User: The target is the phage transcriptional regulator AlpA from the Terrabacteria group, possibly just one domain of it: MTAAQVPSSGQLLYTINDVTALTRISRSTIYEHIAAGRLKVVRIGRAVRITRGELERWISDLEERGGDDIA

The starting binder is an antibody Fv: VH: EVQLVESGGGLVQPGGSLRLSCAASEFTFSDYWMSWVRQAPGKGLEWVSVIYSSGSTYYADSVKGRFTISRDNSKNTLYLQMNSLRAEDTGVYYCARETPYGLDYWGQGTLVTVSS VL: DIQMTQSPSSLSASVGDRVTITCQASQDIDYGLNWYQQKPGKAPKLLIFDADILYTGVPSRFSASGSGTDFTFTISSLQPEDIATYYCHQDYDDIMTFGQGTRLEIK

Co-folded model of the target and the binder:
């Protein structure tokens, strides 16, 4: 038996693609926010990651502004 | 505006040494990864080396053991120490700023000619 | 090292044509692929990053697609100022590599 216990409920680092899948916000839009300093990233080696805490903070910030920024 | 200015190129004999510098301005130099990219006359781009903000370094196989990339964050300057130069090292050497979004700013290059 | 193979090595097209350049990686590099334009006597200029995202200020006639090993760069309507050599570049690995370049001429 090769089943492993994976702490998936506690994912601490997210890829840009993870964030796209979770939020349905395009990679292009996410990069615009990163460039504007609204979303912080970390690099681990060449891997670009968003910490769980930063993702939660960013989503909260979008909720405050989201109603005002409907295209 | 981000500016990168290379210097230190010149004519050198095979086996010789040169030290290239890249002066950076208009951004927080210590936050960015920096690369050297070279181009032989009439040829394509060849990545040479990168130095991370952590200080970690990586090299193309063609220069490993002969070239050393370094940085001085207090002077906003990137360096490439080139030893044991060979004719195939001839080319224009660019410094480039790296982001997660590619090499977004490049200098205009400095020419290195290795000729006997 | 990850090898990047560009095709074609050169091409000639008329103003207004659609131009397509391809880049193939020797292994899966996810979205870690960028495209650069280099005009004669100038430093390269970033056009597209993360496989398909247009860099700020780049005209919309430039586009790209792909992931994994197969990547495509397109100019939808060729302009005279697009005479240049185009390079793909992988930044997926610590040891970065460029494609051989594609020299584009206007007929």
């Amino acid at each position: 038996m090769t089943a492993a216990q994976v702490p998936s409920s506690g994912q601490l680092l997210y890829t840009i693609n993870d964030v796209t899948a979770l939020t349905r916000i395009s990679r292009s839009t996410i990069y615009e926010h990163i460039a504007a300093g609204r979303l912080k990233v970390v690099r681990i080696g060449r891997a670009v990651r968003i910490t769980r805490g930063e993702l939660e903070r960013w989503i909260s910030d979008l909720e405050e502004r989201g109603g005002d920024d409907i295209a | 505006e981000v500016q990168l200015v290379e210097s230190g190129g010149g004519l050198v004999q095979p086996g010789g040494s040169l030290r290239l510098s890249c002066a950076a301005s208009e951004f927080t130099f210590s936050d960015y990864w920096m690369s050297w990219v070279r181009q032989a006359p009439g040829k394509g781009l060849e990545w040479v080396s990168v130095i991370y903000s952590s200080g970690s370094t990586y090299y193309a196989d063609s220069v490993k053991g002969r070239f050393t990339i370094s940085r001085d964050n207090s002077k906003n300057t990137l360096y490439l120490q080139m030893n044991s130069l060979r004719a195939e090292d001839t080319g224009v050497y660019y410094c480039a700023r790296e982001t997660p979004y590619g090499l977004d700013y490049w200098g205009q290059g400095t020419l290195v000619t290795v000729s006997s | 090292d990850i090898q990047m193979t560009q095709s074609p090595s050169s091409l000639s097209a008329s103003v207004g044509d659609r131009v397509t350049i391809t880049c193939q990686a020797s292994q899966d590099i996810d979205y870690g692929l960028n495209w650069y334009q280099q005009k004669p006597g100038k430093a390269p200029k970033l056009l597209i990053f993360d496989a398909d995202i247009l860099y700020t200020g780049v005209p919309s006639r430039f586009s790209a697609s792909g992931s994994g090993t197969d990547f495509t760069f397109t100019i939808s309507s060729l302009q005279p100022e697009d005479i240049a050599t185009y390079y793909c570049h992988q930044d997926y690995d610590d040891i970065m590599t460029f494609g051989q370049g594609t020299r584009l001429e206007i007929k």

Where does it sit?

Model: It covers the target's helical R27, S28, Y31 and I34, strand residues R43 and V48, and loop residue R46. Binder residues carry H: or L: for heavy or light chain, numbered sequentially along each; unprefixed residues are the target's. Every structure and binding effect here is inferred by computation, not observed.

User: H:W33 in CDR-H1 rests against R43 and R46. Would ordering H:W33Y give me a better binder?

Model: Yes, a better one is predicted, and it becomes the running best. Tyrosine still lies against R43, and now touches G45 and hydrogen-bonds to its backbone. A ring with a polar tip probably suits this exposed loop.

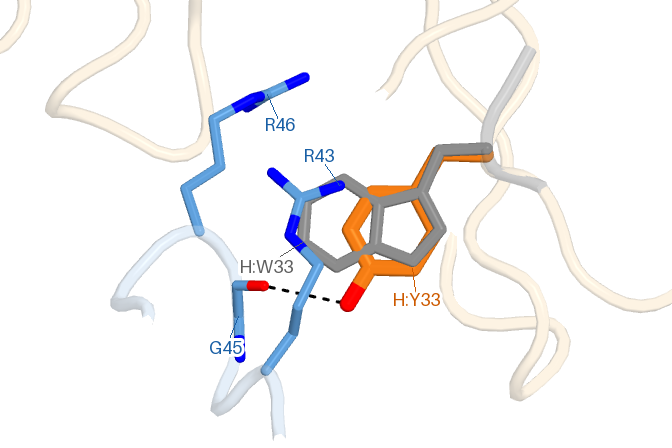
H:W33Y beside R43, G45 and R46, with the old side chain gray, the new one orange and target residues blue. The close-ups each come from a single predicted structure, whose polar contacts are dashed; some don't hold up in repeat predictions, and the text doesn't count them.

User: L:D93 in CDR-L3 makes a backbone hydrogen bond with R46. Is the L:D93E mutant a weaker or stronger partner?

Model: Neither, by prediction, so the running best stands. Glutamate keeps both the bond and the charge, and its extra length apparently adds nothing.

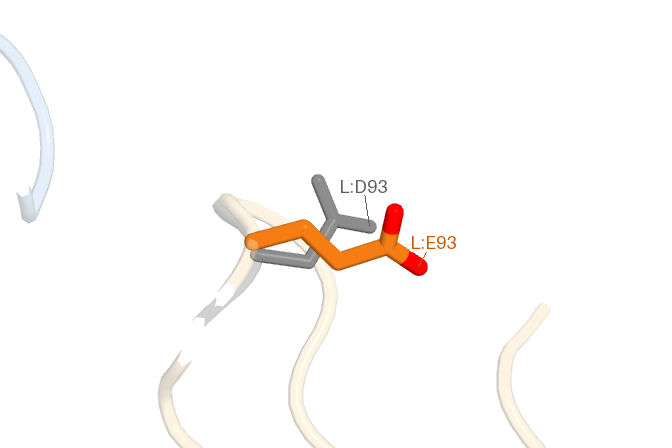
L:D93E, with no target residue near enough to draw.

User: L:D30 in CDR-L1 grazes N17, and L:Y92 in CDR-L3 grazes R46. Is L:D30R with L:Y92N deleterious to binding?

Model: No, the pair is predicted to be neutral and is not kept. Neither new residue holds a steady contact, suggesting both positions are peripheral.

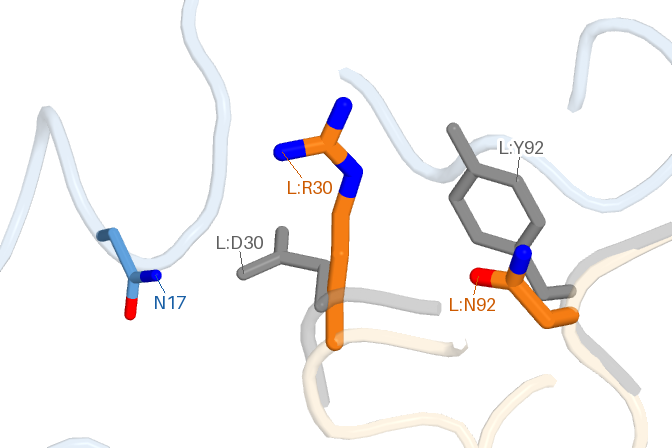
L:Y92N and L:D30R, shown with N17.

User: H:E98 in CDR-H3 forms salt bridges with R43 and R46, and L:D93 has its backbone bond to R46. Would H:E98D plus L:D93S give me a better binder?

Model: Yes, the prediction is better, making this the running best. H:D98 keeps the salt bridges and adds a backbone hydrogen bond with R43, while L:S93 only brushes R46. Other hydrogen bonds come and go. The shorter acid may fit the arginines more snugly, but neither mutation is tested alone.

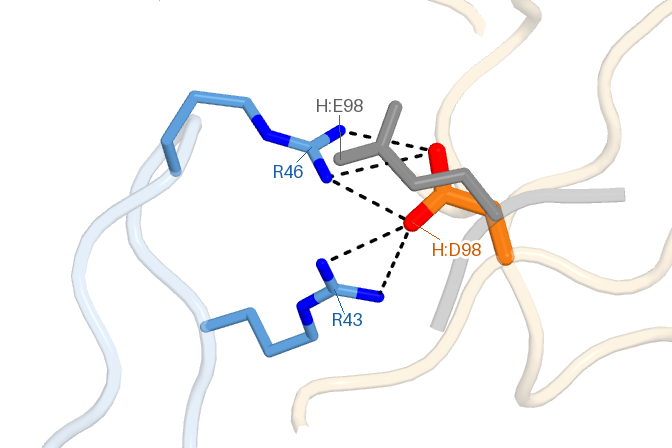
H:E98D with R43 and R46.

User: L:D50 in CDR-L2 touches Y31 and holds R27 by a salt bridge and a backbone hydrogen bond. L:D94 in CDR-L3 skims R46. Is the L:D50L, L:D94I mutant weaker or stronger?

Model: Weaker, the modelling suggests, so it is dropped. Leucine keeps the backbone bond and Y31 contact but cannot form the salt bridge; isoleucine still only skims R46. Removing acids from around this arginine-rich surface is the likely cost.

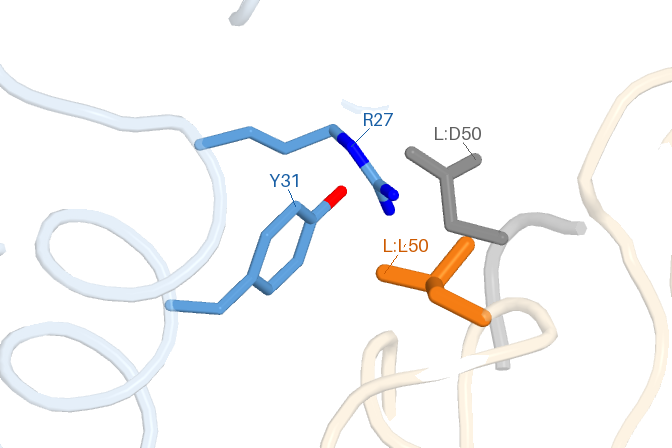
L:D50L with R27 and Y31.

User: H:Y33 lies against R43 and G45, bonding to the G45 backbone. H:Y52 in CDR-H2 touches G45 and R46. Is H:Y33D with H:Y52T deleterious?

Model: Yes, severely so in the prediction. Aspartate forms salt bridges with R43 and R46 but loses the G45 bond, and threonine hardly reaches G45. Charge pairing seems a poor substitute for the rings.

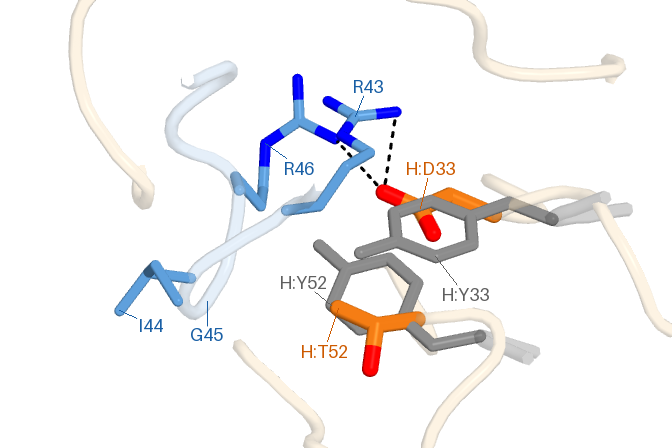
H:Y33D and H:Y52T beside R43, I44, G45 and R46.

User: Would H:Y33D alone, replacing that same ring against R43 and G45, give me a better binder?

Model: No, a far worse one is expected. It pairs with R43 but leaves G45, and H:Y101 loses I34. This mutation is therefore enough for a large predicted loss, even with H:Y52 intact.

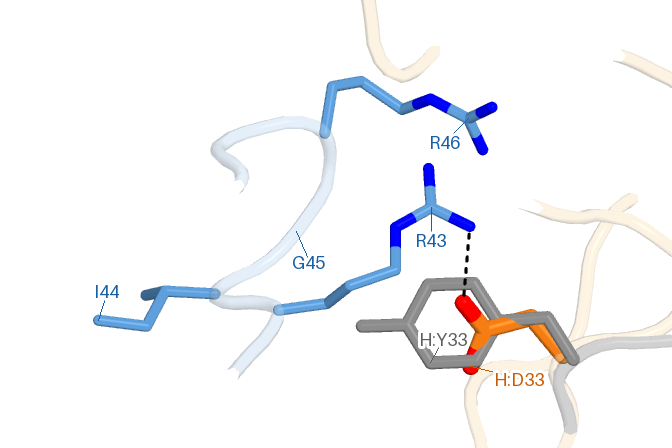
H:Y33D beside R43, I44, G45 and R46.

User: H:D98 bridges R43 and R46, while L:D94 is at the fringe of R46. Is the H:D98T, L:D94G mutant weaker or stronger?

Model: Much weaker, computationally. No reliable bound arrangement emerges, so new contacts are unknown. Losing the central acid is the likeliest cause, though glycine could also loosen CDR-L3.

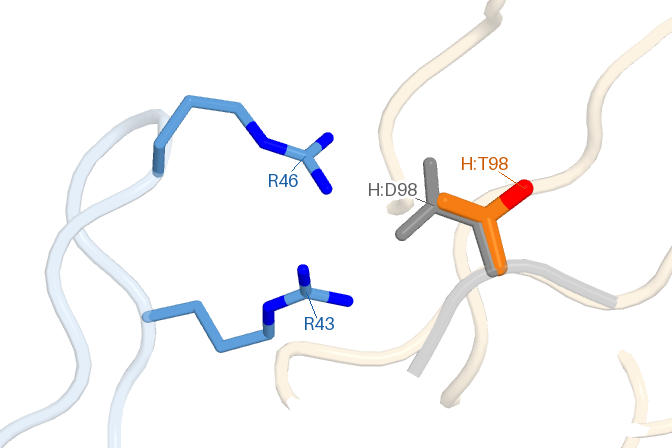
H:D98T laid onto the earlier design's pose, with R43 and R46.

User: Besides H:D98 at those arginines, CDR-H3 has H:Y101 against Y31, I34 and A35. Is H:D98Y with H:Y101D deleterious?

Model: Yes, it is predicted to be strongly deleterious, again without a trustworthy pose. The swap presumably takes the acid from the arginines and puts one beside a largely nonpolar helix face.

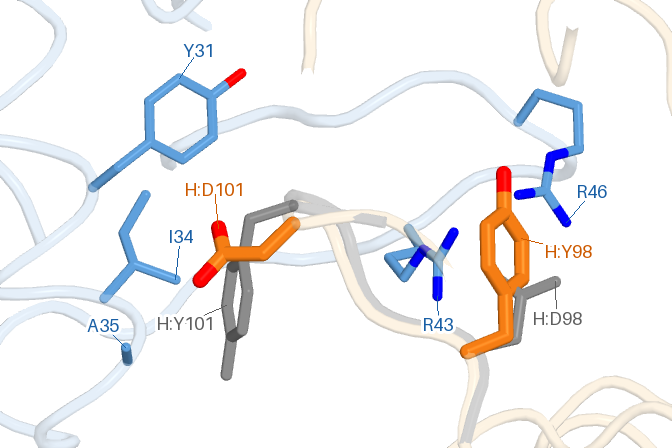
H:Y101D and H:D98Y laid onto the earlier design's pose, with Y31, I34, A35, R43 and R46.

User: H:Y33 spans R43 and G45, and L:S93 brushes R46. Would ordering H:Y33E with L:S93Q improve my binder?

Model: No, it is computed to be far worse. Glutamate lies against R43 and forms a salt bridge, but abandons G45; glutamine stays marginal. As with aspartate, charge apparently cannot replace the ring and its backbone bond.

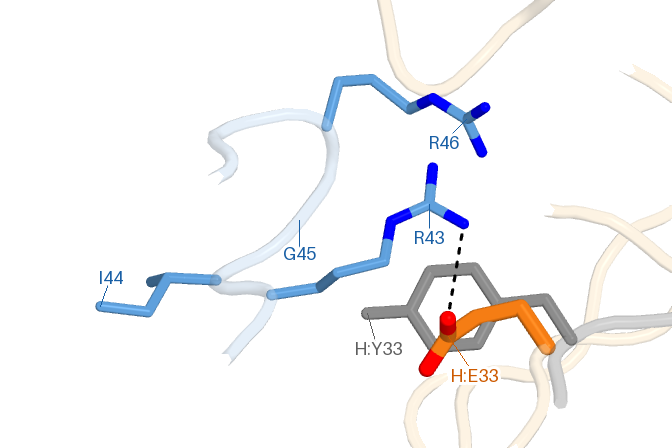
H:Y33E beside R43, I44, G45 and R46.

User: Is H:Y33R, in that same spot against R43 and G45, a weaker or stronger partner?

Model: Far weaker, the model indicates. Arginine keeps the G45 bond but brings positive charge against R46, and H:D98 loses its salt bridge and hydrogen bond with R43. Repulsion probably unsettles this cluster.

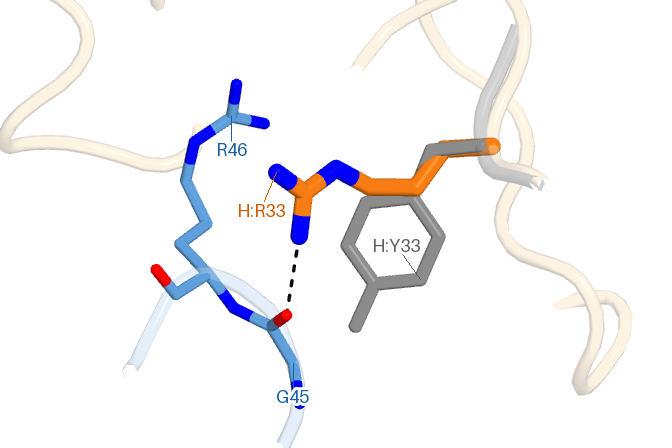
H:Y33R with G45 and R46, the old binder laid onto the new pose.

User: H:Y52 touches G45 and R46, and L:S93 just reaches R46. Is H:Y52F with L:S93Y deleterious?

Model: Yes, deleterious by prediction. Phenylalanine keeps G45 but loses R46, the new tyrosine makes little contact, and L:D91 loses its backbone bond with R46. The missing hydroxyl may matter, although added bulk at L:93 could contribute.

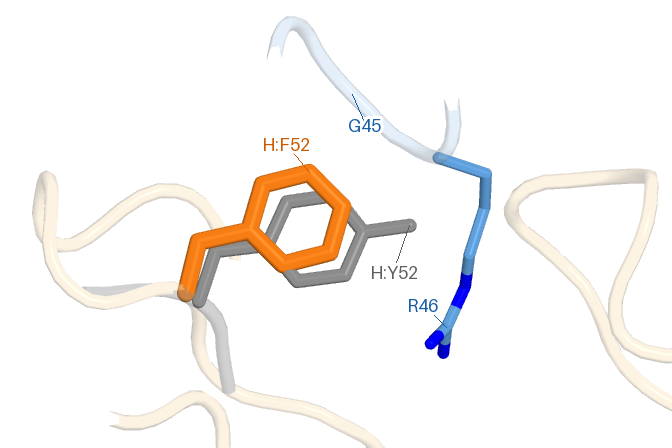
H:Y52F with G45 and R46.

User: With H:Y33 against R43 and G45, and L:S93 at the edge of R46, would H:Y33S plus L:S93G give me a better binder?

Model: No, a worse one is predicted. Serine scarcely meets R43, and glycine remains marginal. Serine has a hydroxyl but probably lacks the reach to deliver it to G45.

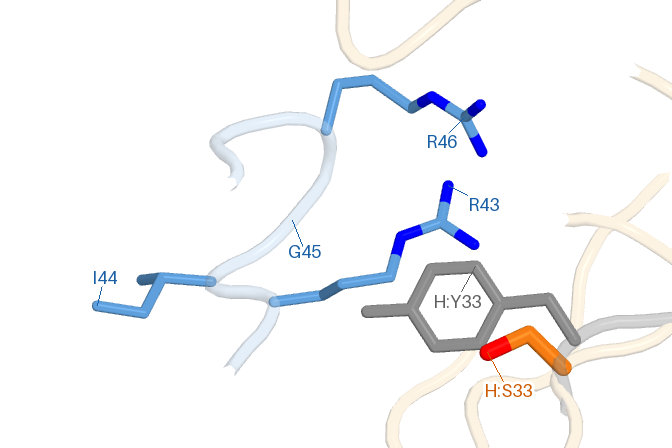
H:Y33S beside R43, I44, G45 and R46.

User: Is H:Y33H, another ring where tyrosine meets R43 and G45, weaker or stronger?

Model: Weaker, according to the prediction. Histidine keeps the R43 contact and the G45 bond, losing only the packing against G45. Its smaller ring may cover the loop less well.

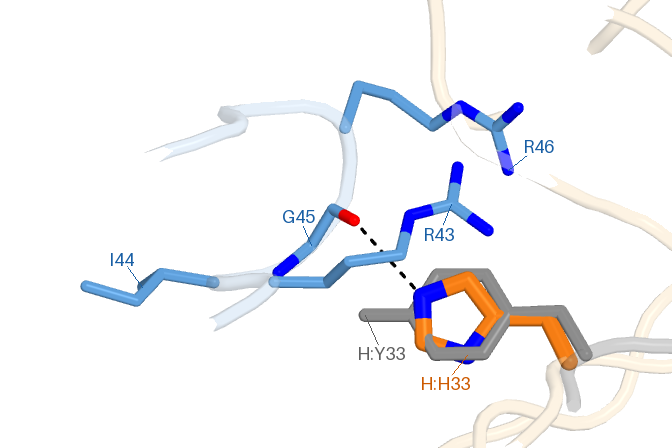
H:Y33H beside R43, I44, G45 and R46.

User: H:P100 in CDR-H3 touches R43 and V48, and H:Y101 touches Y31, I34 and A35. Is H:P100M with H:Y101V deleterious?

Model: No, it is modelled as neutral, and the running best stays. Methionine leaves R43 and reaches Y31, I34 and V48, while valine retains only Y31. One residue may make up what the other gives away.

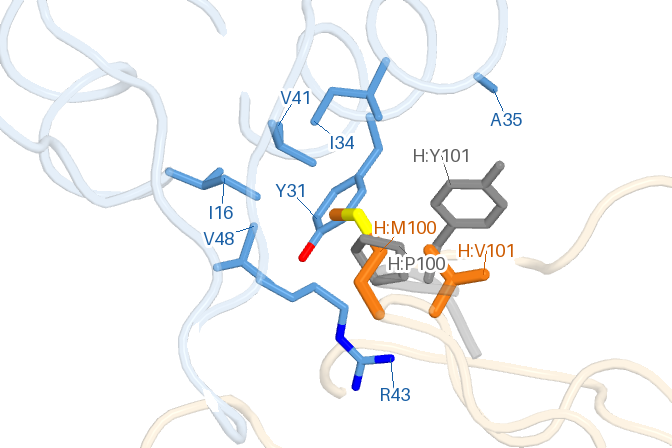
H:P100M and H:Y101V amid target residues including Y31, I34, A35, R43 and V48.

User: H:P100 sits against R43 and V48, while L:Y31 in CDR-L1 now has no steady contact. Would H:P100V with L:Y31R give me a better binder?

Model: Yes, a better binder is predicted, and both are kept. Valine adds Y31 to proline's contacts, and H:Y101 loses I34 but hydrogen-bonds to the A35 backbone. L:R31 lies against R27 despite their like charges. Fuller nonpolar packing by valine is plausible, but the two effects cannot be separated.

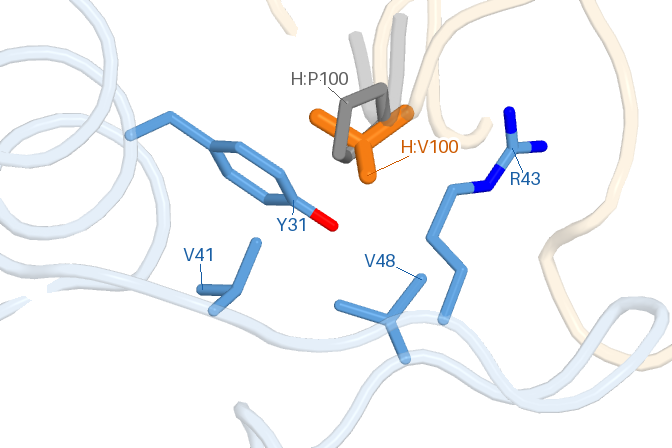
H:P100V with Y31, V41, R43 and V48.

User: Which design is best overall?

Model: That mutant, carrying H:W33Y, H:E98D, H:P100V, L:Y31R and L:D93S. It is predicted to bind far better than the start, with a confidently modelled interface: VH: EVQLVESGGGLVQPGGSLRLSCAASEFTFSDYYMSWVRQAPGKGLEWVSVIYSSGSTYYADSVKGRFTISRDNSKNTLYLQMNSLRAEDTGVYYCARDTVYGLDYWGQGTLVTVSS VL: DIQMTQSPSSLSASVGDRVTITCQASQDIDRGLNWYQQKPGKAPKLLIFDADILYTGVPSRFSASGSGTDFTFTISSLQPEDIATYYCHQDYSDIMTFGQGTRLEIK

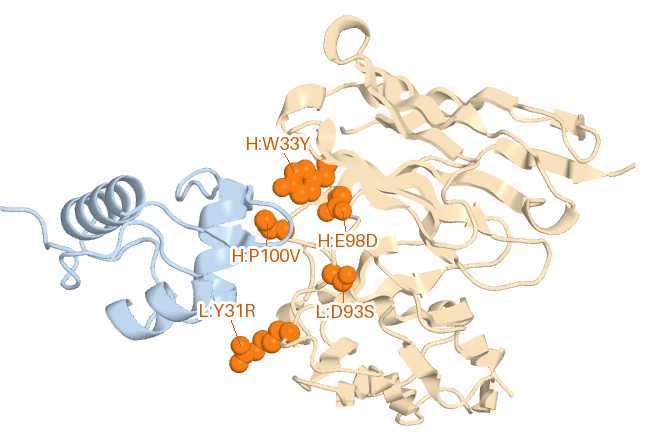
The whole final complex, target pale blue and binder pale orange, with side chains that differ from the start as orange spheres.

User: What does this target want from a binder?

Model: The predictions favor well-placed acids: H:D98 at R43 and R46, L:D91 near R46, and L:D50 and L:D52 at R27. They favor tyrosine at H:33 over every alternative tried and, less certainly, at H:52. The patch around the target's Y31 and V48 suits nonpolar or aromatic side chains, supplied by H:V100, H:Y101, L:F49 and L:I53. L:30, L:92 and L:93 look peripheral.

The predictions argue against either charge at H:33 and, from paired mutations, against removing the acid at H:98 or L:50. Even on this positive surface, an extra salt bridge does not appear to repay losing a well-fitted ring.